Interviewer: The starting design is an 88-residue minibinder: SEEEELERVLKEIRKELKELTEISEKYPDSKLVAMMVLIRALEIRAADAGRFRLLAAGKMYEKDGKHRVTFDVAKDKKEQIEFVRRNQ

Its target is LvrA from Legionella, possibly a single domain of it: MHFLFVNAQELEALMELPYIQRLTYLMGIRPYMDRETHIVGIKRRISYQSLREALYVAPIAGVKTGSPSQQQVKRAVKSLERAGLIEIKSTTRHLILKCLLAEGHQSFPKQADPRPNPKAAINPTHFWPFKI

A model of the two together, with the target as the first chain:
């Protein structure tokens, strides 16, 4: 069981990214962040394999499922760093990240955008967030 | 007033998040639905997050092959603490 607290600055950065990067951050990184240091991977270890497992979907008849490859996850982590959501502090043996926007107290005024319909496009048999 | 508008926005967001939570609970065996709900809950929040400094507060649960995602919105740190307390 993991609590997820996402602020406005994190949301703004995530909304500019493909779904695989959003899910990697939201399911594999952010829930394991130390609240005081914003570091991920020291008190609770993570790895590229744990990120793949966090994003794994078991086989469903007629649906392409699975998990992202290790390369896809490595690229997602690098993309999160380029977007300013994380800093990679890893050694060769350990995946260690810092969540840079987790304390985002400052946000800019936002133009009004149409909100997505929360029920739209939710179809459990046809959704696959990891498009290549 | 800005306070009255915030209360209207919070009420609308909470209604939408409750609907998403209900979808997640309807399909507890589907991790894919949990992923969809997670993405959509944050998209709903993004539209108003910058203006009112709203915080998404969520609980992700995985046990015995079940996946549940519950979201709410907190306007300040006191509400974040209360969300954690009542979802323990």
């Amino acid at each position: 069981m993991h609590f997820l607290f996402v602020n406005a600055q994190e949301l703004e950065a995530l909304m500019e990214l493909p779904y695989i990067q959003r899910l990697t951050y939201l399911m594999g990184i952010r829930p394991y962040m130390d609240r005081e240091t914003h570091i991920v991977g020291i008190k609770r270890r993570i790895s590229y394999q744990s990120l793949r497992e966090a994003l794994y979907v078991a086989p469903i008849a007629g649906v392409k499922t699975g998990s992202p490859s290790q390369q896809q996850v490595k690229r997602a982590v690098k993309s999160l760093e380029r977007a300013g959501l994380i800093e990679i502090k890893s050694t060769t043996r350990h995946l260690i990240l810092k969540c840079l926007l987790a304390e985002g107290h400052q946000s800019f005024p936002k133009q009004a955008d149409p909100r997505p319909n929360p029920k739209a496009a939710i179809n459990p048999t046809h959704f696959w967030p990891f498009k290549i | 007033s800005e306070e009255e508008e915030l209360e209207r926005v919070l009420k609308e967001i909470r209604k939408e998040l409750k609907e998403l939570t209900e979808i997640s609970e309807k399909y507890p065996d589907s991790k894919l639905v949990a992923m969809m709900v997670l993405i959509r809950a944050l998209e709903i929040r993004a539209a108003d997050a910058g203006r009112f400094r709203l915080l998404a507060a969520g609980k992700m649960y995985e046990k015995d092959g079940k996946h549940r995602v519950t979201f709410d919105v907190a306007k300040d740190k006191k509400e974040q603490i209360e969300f954690v307390r009542r979802n323990q």

How does the binder sit?

Designer: Its second helix lies along a largely hydrophobic target surface that includes Leu11, Met15, Leu23 and Met27. Its first strand pairs with target His2, Leu4 and Val6 through backbone hydrogen bonds, and its third helix covers target Phe3 and Phe5. All structures and outcomes here are computed, not measured, and real binding may differ.

Interviewer: What does p.Arg53Asn do in a binder loop?

Designer: Predicted affinity is about unchanged, so the starting design remains the current lead. Both side chains merely graze the target around His105 and Ser107, suggesting little is at stake.

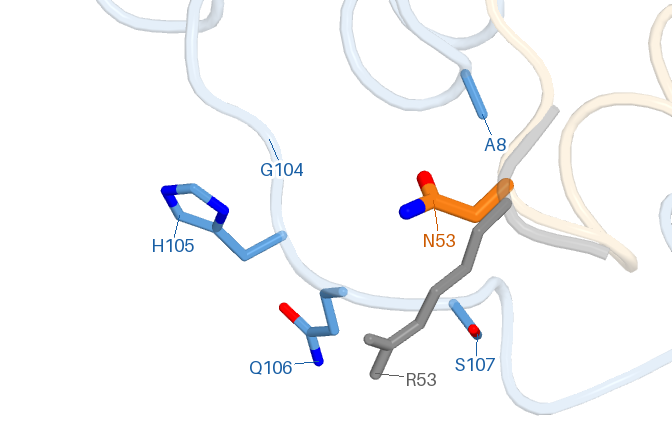
Binder p.Arg53Asn, old side chain gray and new orange, with target Ala8 and Gly104 to Ser107 in blue. Each close-up shows one of several predicted models, with close polar atoms joined by dashes; a bond that most other predictions lack is treated as absent in the text.

Interviewer: And p.Ala56Leu, on the first strand?

Designer: It is expected to enhance affinity greatly, and is carried forward. Leucine keeps alanine's backbone bond to target Val6 and also reaches target Leu11. The longer side chain probably fills space that a methyl group leaves empty.

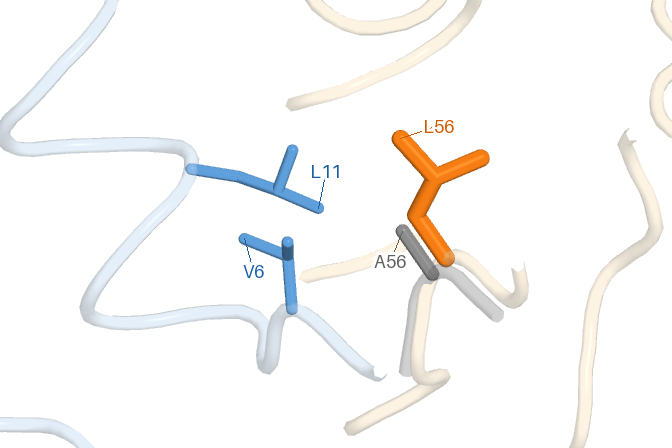
Binder p.Ala56Leu beside target Val6 and Leu11.

Interviewer: How does p.Leu38Tyr fare in the second helix?

Designer: It comes out far behind in the prediction and is dropped. Leucine rests against target Met27, whereas tyrosine finds no stable contact, and binder Lys31 loses its hydrogen bond to target Glu53. The ring may be too bulky here.

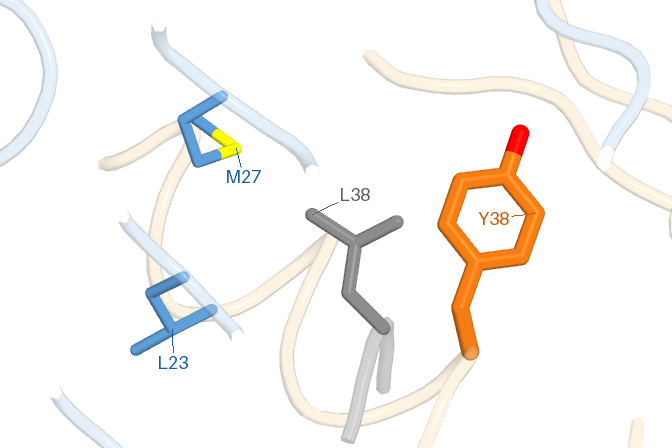
Binder p.Leu38Tyr with target Leu23 and Met27.

Interviewer: What about p.Leu32Glu/p.Glu43Asp, in the same helix?

Designer: The modelled interaction gets much weaker, so neither stays. Glutamate retains leucine's contacts with target Val57, Ile60 and Trp128 but loses Pro124. The shorter aspartate keeps the salt bridge to target Arg22 but loses the hydrogen bond to target Tyr19. Either that loss or placing a charge among hydrophobic residues could be responsible.

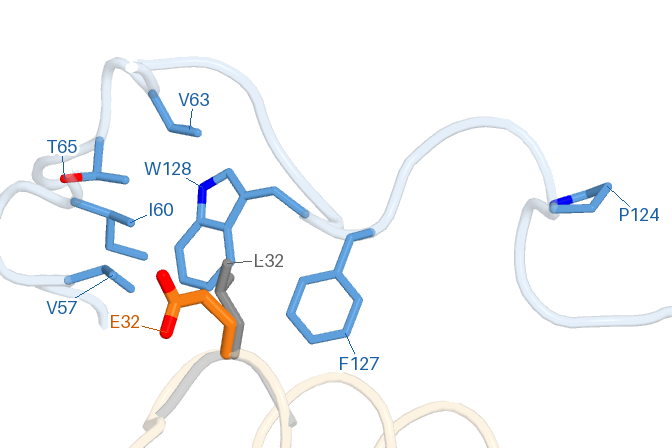
Binder p.Leu32Glu among target Val57, Ile60, Pro124 and Trp128.

Interviewer: And p.Gln80Phe, in the third helix?

Designer: This replacement is expected to reduce affinity sharply and is discarded. Both residues touch target Phe5, but binder Ala57, Phe83 and Val84 now lose contact with it. The added ring seems to disrupt existing packing.

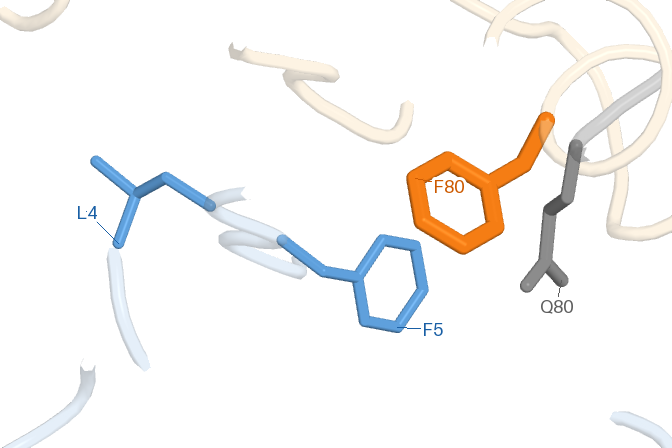
Binder p.Gln80Phe near target Leu4 and Phe5.

Interviewer: What happens with p.Ile39Leu/p.Tyr61Asp, spanning the second helix and first strand?

Designer: The pair comes out ahead in the prediction and becomes the current lead. Leucine keeps isoleucine's contacts with target Tyr19, Arg22 and Leu23, though here not Phe127. Aspartate brushes target Met1, where tyrosine has no lasting contact. Binder Ala49 gains target Ala8, while binder Glu43 loses its salt bridge. Neither replacement can be credited alone.

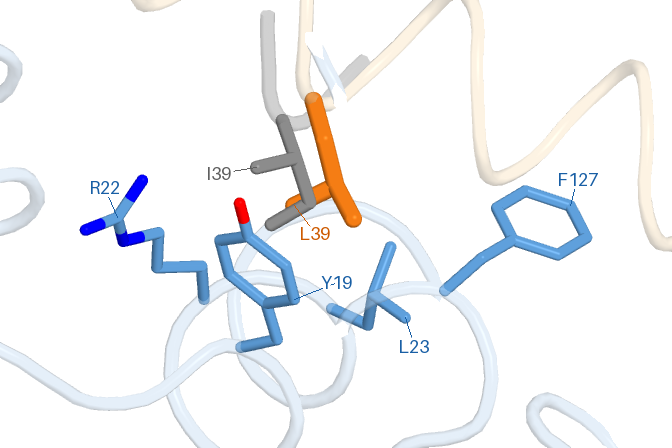
Binder p.Ile39Leu with target Tyr19, Arg22, Leu23 and Phe127.

Interviewer: What about p.Asp76Pro, in a loop?

Designer: Predicted affinity falls steeply, so aspartate stays. Neither residue holds onto the target, but the binder shifts, losing the backbone bond between its Met60 and target His2, and the contact between its Gln80 and target Phe5. Proline may distort a supporting loop.

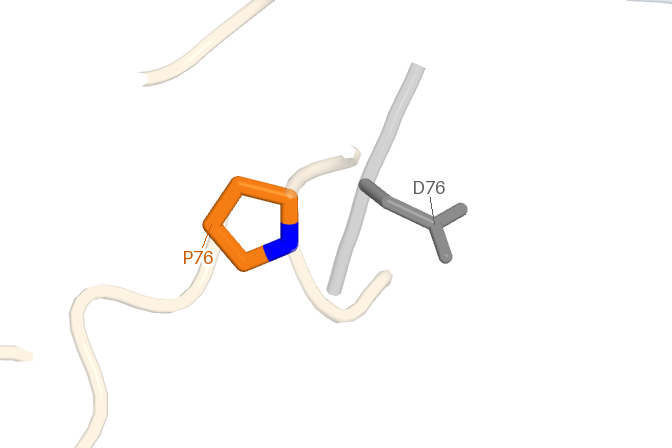
Binder p.Asp76Pro, with the old binder overlaid on the new pose and no target residue close enough to draw.

Interviewer: And p.Gly50Gln/p.Arg51Trp, late in the second helix?

Designer: They come out far behind in the prediction and are set aside. Beforehand, glycine only skims target Glu12 and arginine has no steady partner; afterwards, the binder cannot be placed reliably. Contacts do not reveal the cause.

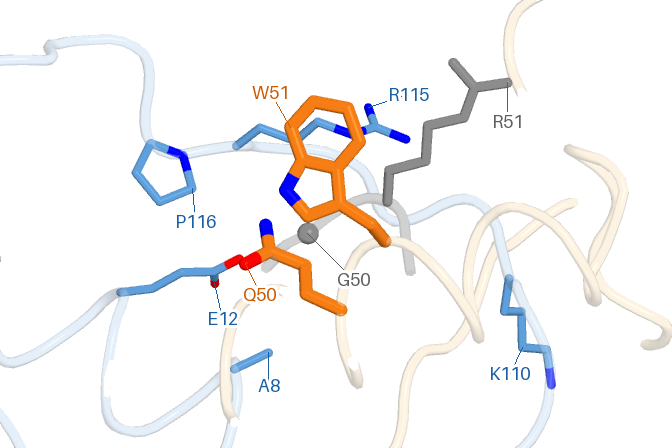
Binder p.Gly50Gln/p.Arg51Trp overlaid on the earlier pose, near target Ala8, Glu12 and Arg115.

Interviewer: How does the trial of p.Leu32Met/p.Arg40Tyr go, in that helix too?

Designer: It is about level in the prediction, so the current lead stands. Methionine keeps target Phe127 but trades Ile60 and Trp128 for Pro124. Tyrosine, replacing an unengaged arginine, meets target Pro116, Pro118 and Ala121. Extra contact need not bring an advantage.

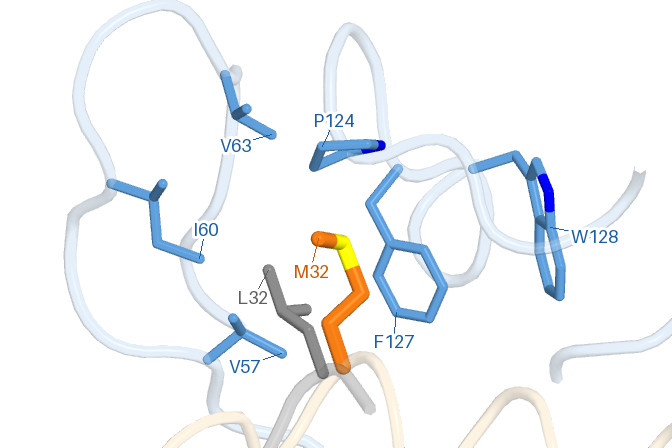
Binder p.Leu32Met among target Ile60, Pro124, Phe127 and Trp128.

Interviewer: What does the loop replacement p.Asp76Tyr do?

Designer: The modelled interaction gets far weaker, and it is dropped. No dependable binding arrangement emerges. Since proline also fares poorly, aspartate may support the binder's own shape despite lacking a target partner.

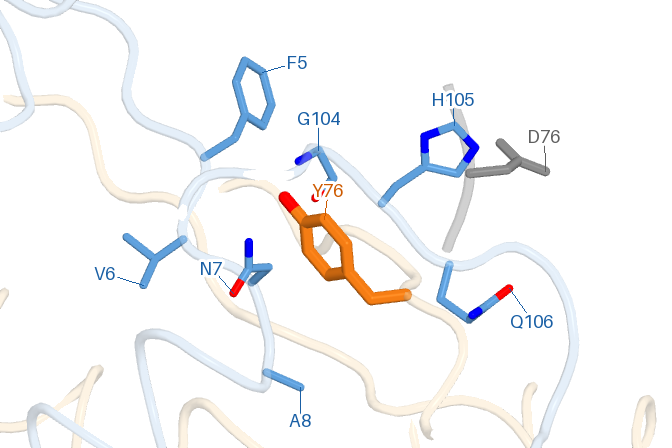
Binder p.Asp76Tyr overlaid on the earlier pose, with target Phe5, Asn7 and His105.

Interviewer: And p.Leu55Thr, on the first strand?

Designer: It is expected to enhance affinity and joins the current lead. Leucine touches target Asn7 and His105; threonine touches target Phe5 and Asn7. A smaller, polar side chain may sit more comfortably beside the target's strand.

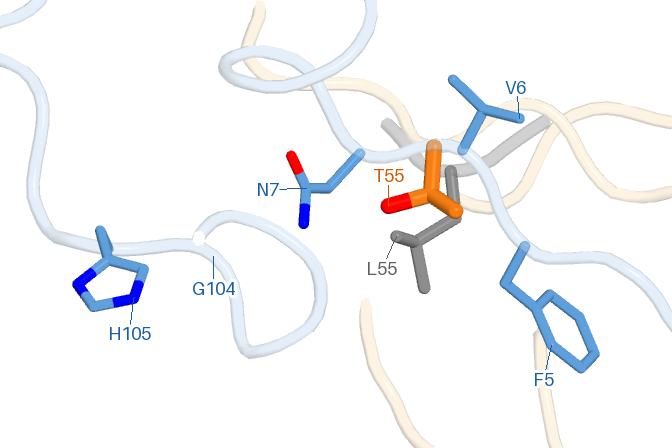
Binder p.Leu55Thr beside target Phe5, Asn7 and His105.

Interviewer: What about p.Leu38Phe/p.Leu54Glu, in the second helix and following loop?

Designer: A large drop in affinity is predicted, so both leucines remain. Phenylalanine exchanges target Met27 for Leu4 and Leu26, while glutamate loses leucine's faint contact with target Val6 to Ala8. This echoes the tyrosine at binder position 38, although the glutamate could contribute.

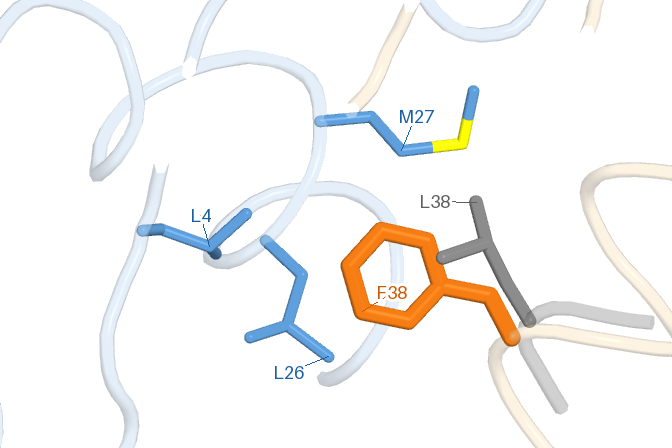
Binder p.Leu38Phe with target Leu4, Leu26 and Met27.

Interviewer: And p.Arg45Val/p.Gly58Ile, in the second helix and first strand?

Designer: The modelled interaction gets stronger, and both are kept. Valine touches target Leu11 as arginine does, and isoleucine preserves glycine's backbone bond to target Leu4. Binder Leu54 adds a backbone bond to target Ala8. Isoleucine may steady the strand, or valine may better suit its hydrophobic neighbour; this trial cannot separate them.

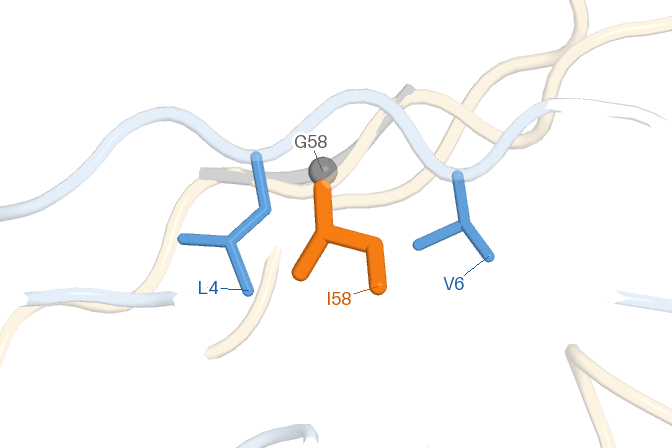
Binder p.Gly58Ile alongside target Leu4 and Val6.

Interviewer: Further along that strand, what does p.Asp61Glu do?

Designer: Expected affinity hardly moves, and aspartate stays. Both acidic residues lie against target Met1, so the extra length apparently offers little.

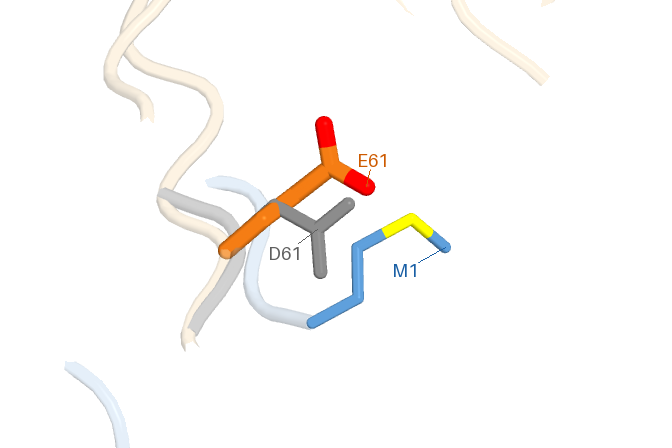
Binder p.Asp61Glu next to target Met1.

Interviewer: How about p.Leu56Glu, also on the strand?

Designer: The prediction is roughly a tie, so leucine remains. Both make the backbone bond to target Val6, and glutamate touches target Leu11, which leucine no longer steadily does in the current lead. The earlier gain over alanine may therefore reflect length more than hydrophobicity.

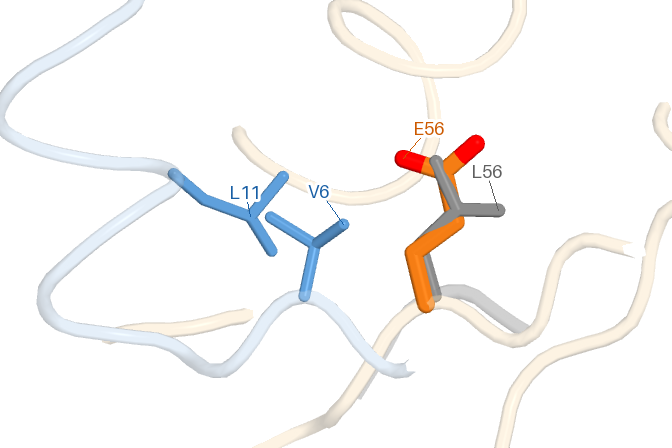
Binder p.Leu56Glu beside target Val6 and Leu11.

Interviewer: And p.Glu43Met, in the second helix?

Designer: Modelled affinity holds about steady, and glutamate is retained. Either side chain rests on target Met15, suggesting that the charge is dispensable in this design.

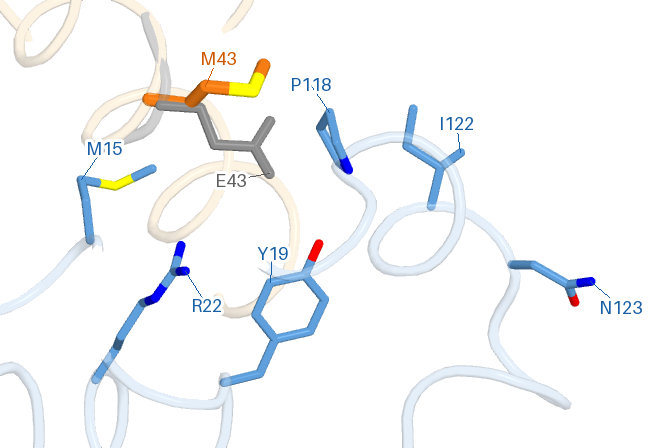
Binder p.Glu43Met near target Met15, Tyr19 and Arg22.

Interviewer: What happens next door, with p.Leu42Tyr?

Designer: It comes out behind in the prediction and is not kept. Leucine sits against target Leu11, Arg22 and Leu26. Tyrosine loses Leu26, adds target Leu14 and Met15, and hydrogen-bonds to the target backbone at Leu11 and Met15. Those bonds may not repay the cost of accommodating a larger, more polar group.

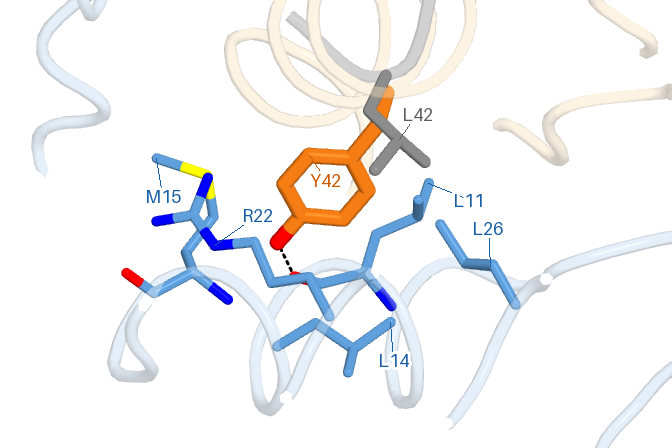
Binder p.Leu42Tyr among target Leu11, Leu14, Met15, Arg22 and Leu26.

Interviewer: And p.Thr55Ser, on the first strand?

Designer: The modelled interaction is much the same, so threonine stays. Serine only brushes target Val6 and Asn7, giving up threonine's packing against target Phe5 and Asn7. That packing is thus unlikely to explain threonine's advantage over leucine.

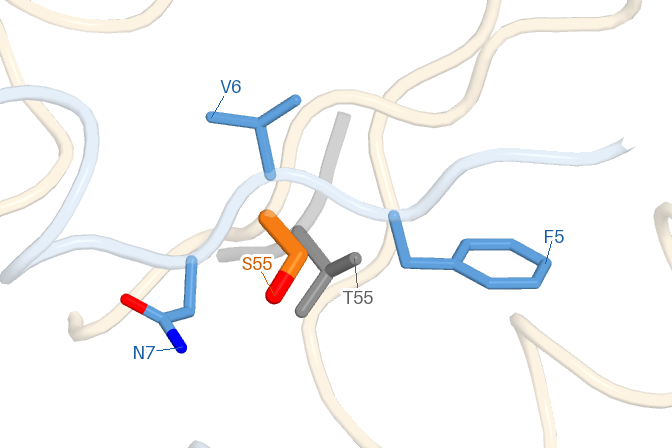
Binder p.Thr55Ser with target Phe5, Val6 and Asn7.

Interviewer: Which design is best overall?

Designer: The one carrying p.Ile39Leu/p.Arg45Val/p.Leu55Thr/p.Ala56Leu/p.Gly58Ile/p.Tyr61Asp, which comes out far ahead of the start in the prediction, with a confidently modelled interface: SEEEELERVLKEIRKELKELTEISEKYPDSKLVAMMVLLRALEIVAADAGRFRLTLAIKMDEKDGKHRVTFDVAKDKKEQIEFVRRNQ

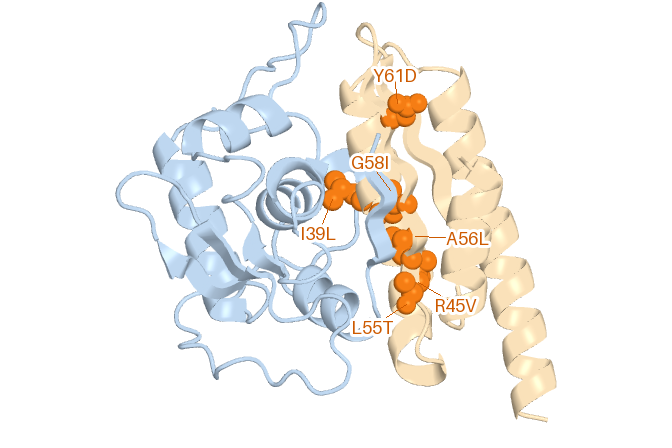
The final complex, target pale blue and binder pale orange, with side chains that differ from the start as orange spheres.

Interviewer: What does this target want from a binder?

Designer: The predictions favor a paired strand beside a hydrophobic helix face. Binder positions 54, 56, 58 and 60 make backbone bonds to target Ala8, Val6, Leu4 and His2. Along that stretch, the preference is for small, polar threonine or serine at 55 and something longer than alanine at 56.

On the helix, binder Leu32, Met35, Leu38, Leu39 and Leu42 cover a target surface including Leu11, Leu23, Leu26, Met27 and Phe127, while binder Lys31 hydrogen-bonds to the target backbone. Binder Phe83 and Val84 cover target Phe3 and Phe5. Binder Leu39 with Asp61, and Val45 with Ile58, are favored as pairs, their individual shares unknown.

The predictions argue against aromatic rings at binder positions 38, 42 and 80, and for preserving binder Asp76. Acidifying position 32 while shortening 43, or enlarging 50 and 51 together, is also disfavored. Across this surface, side chains that fit the existing packing appear to matter more than added contacts.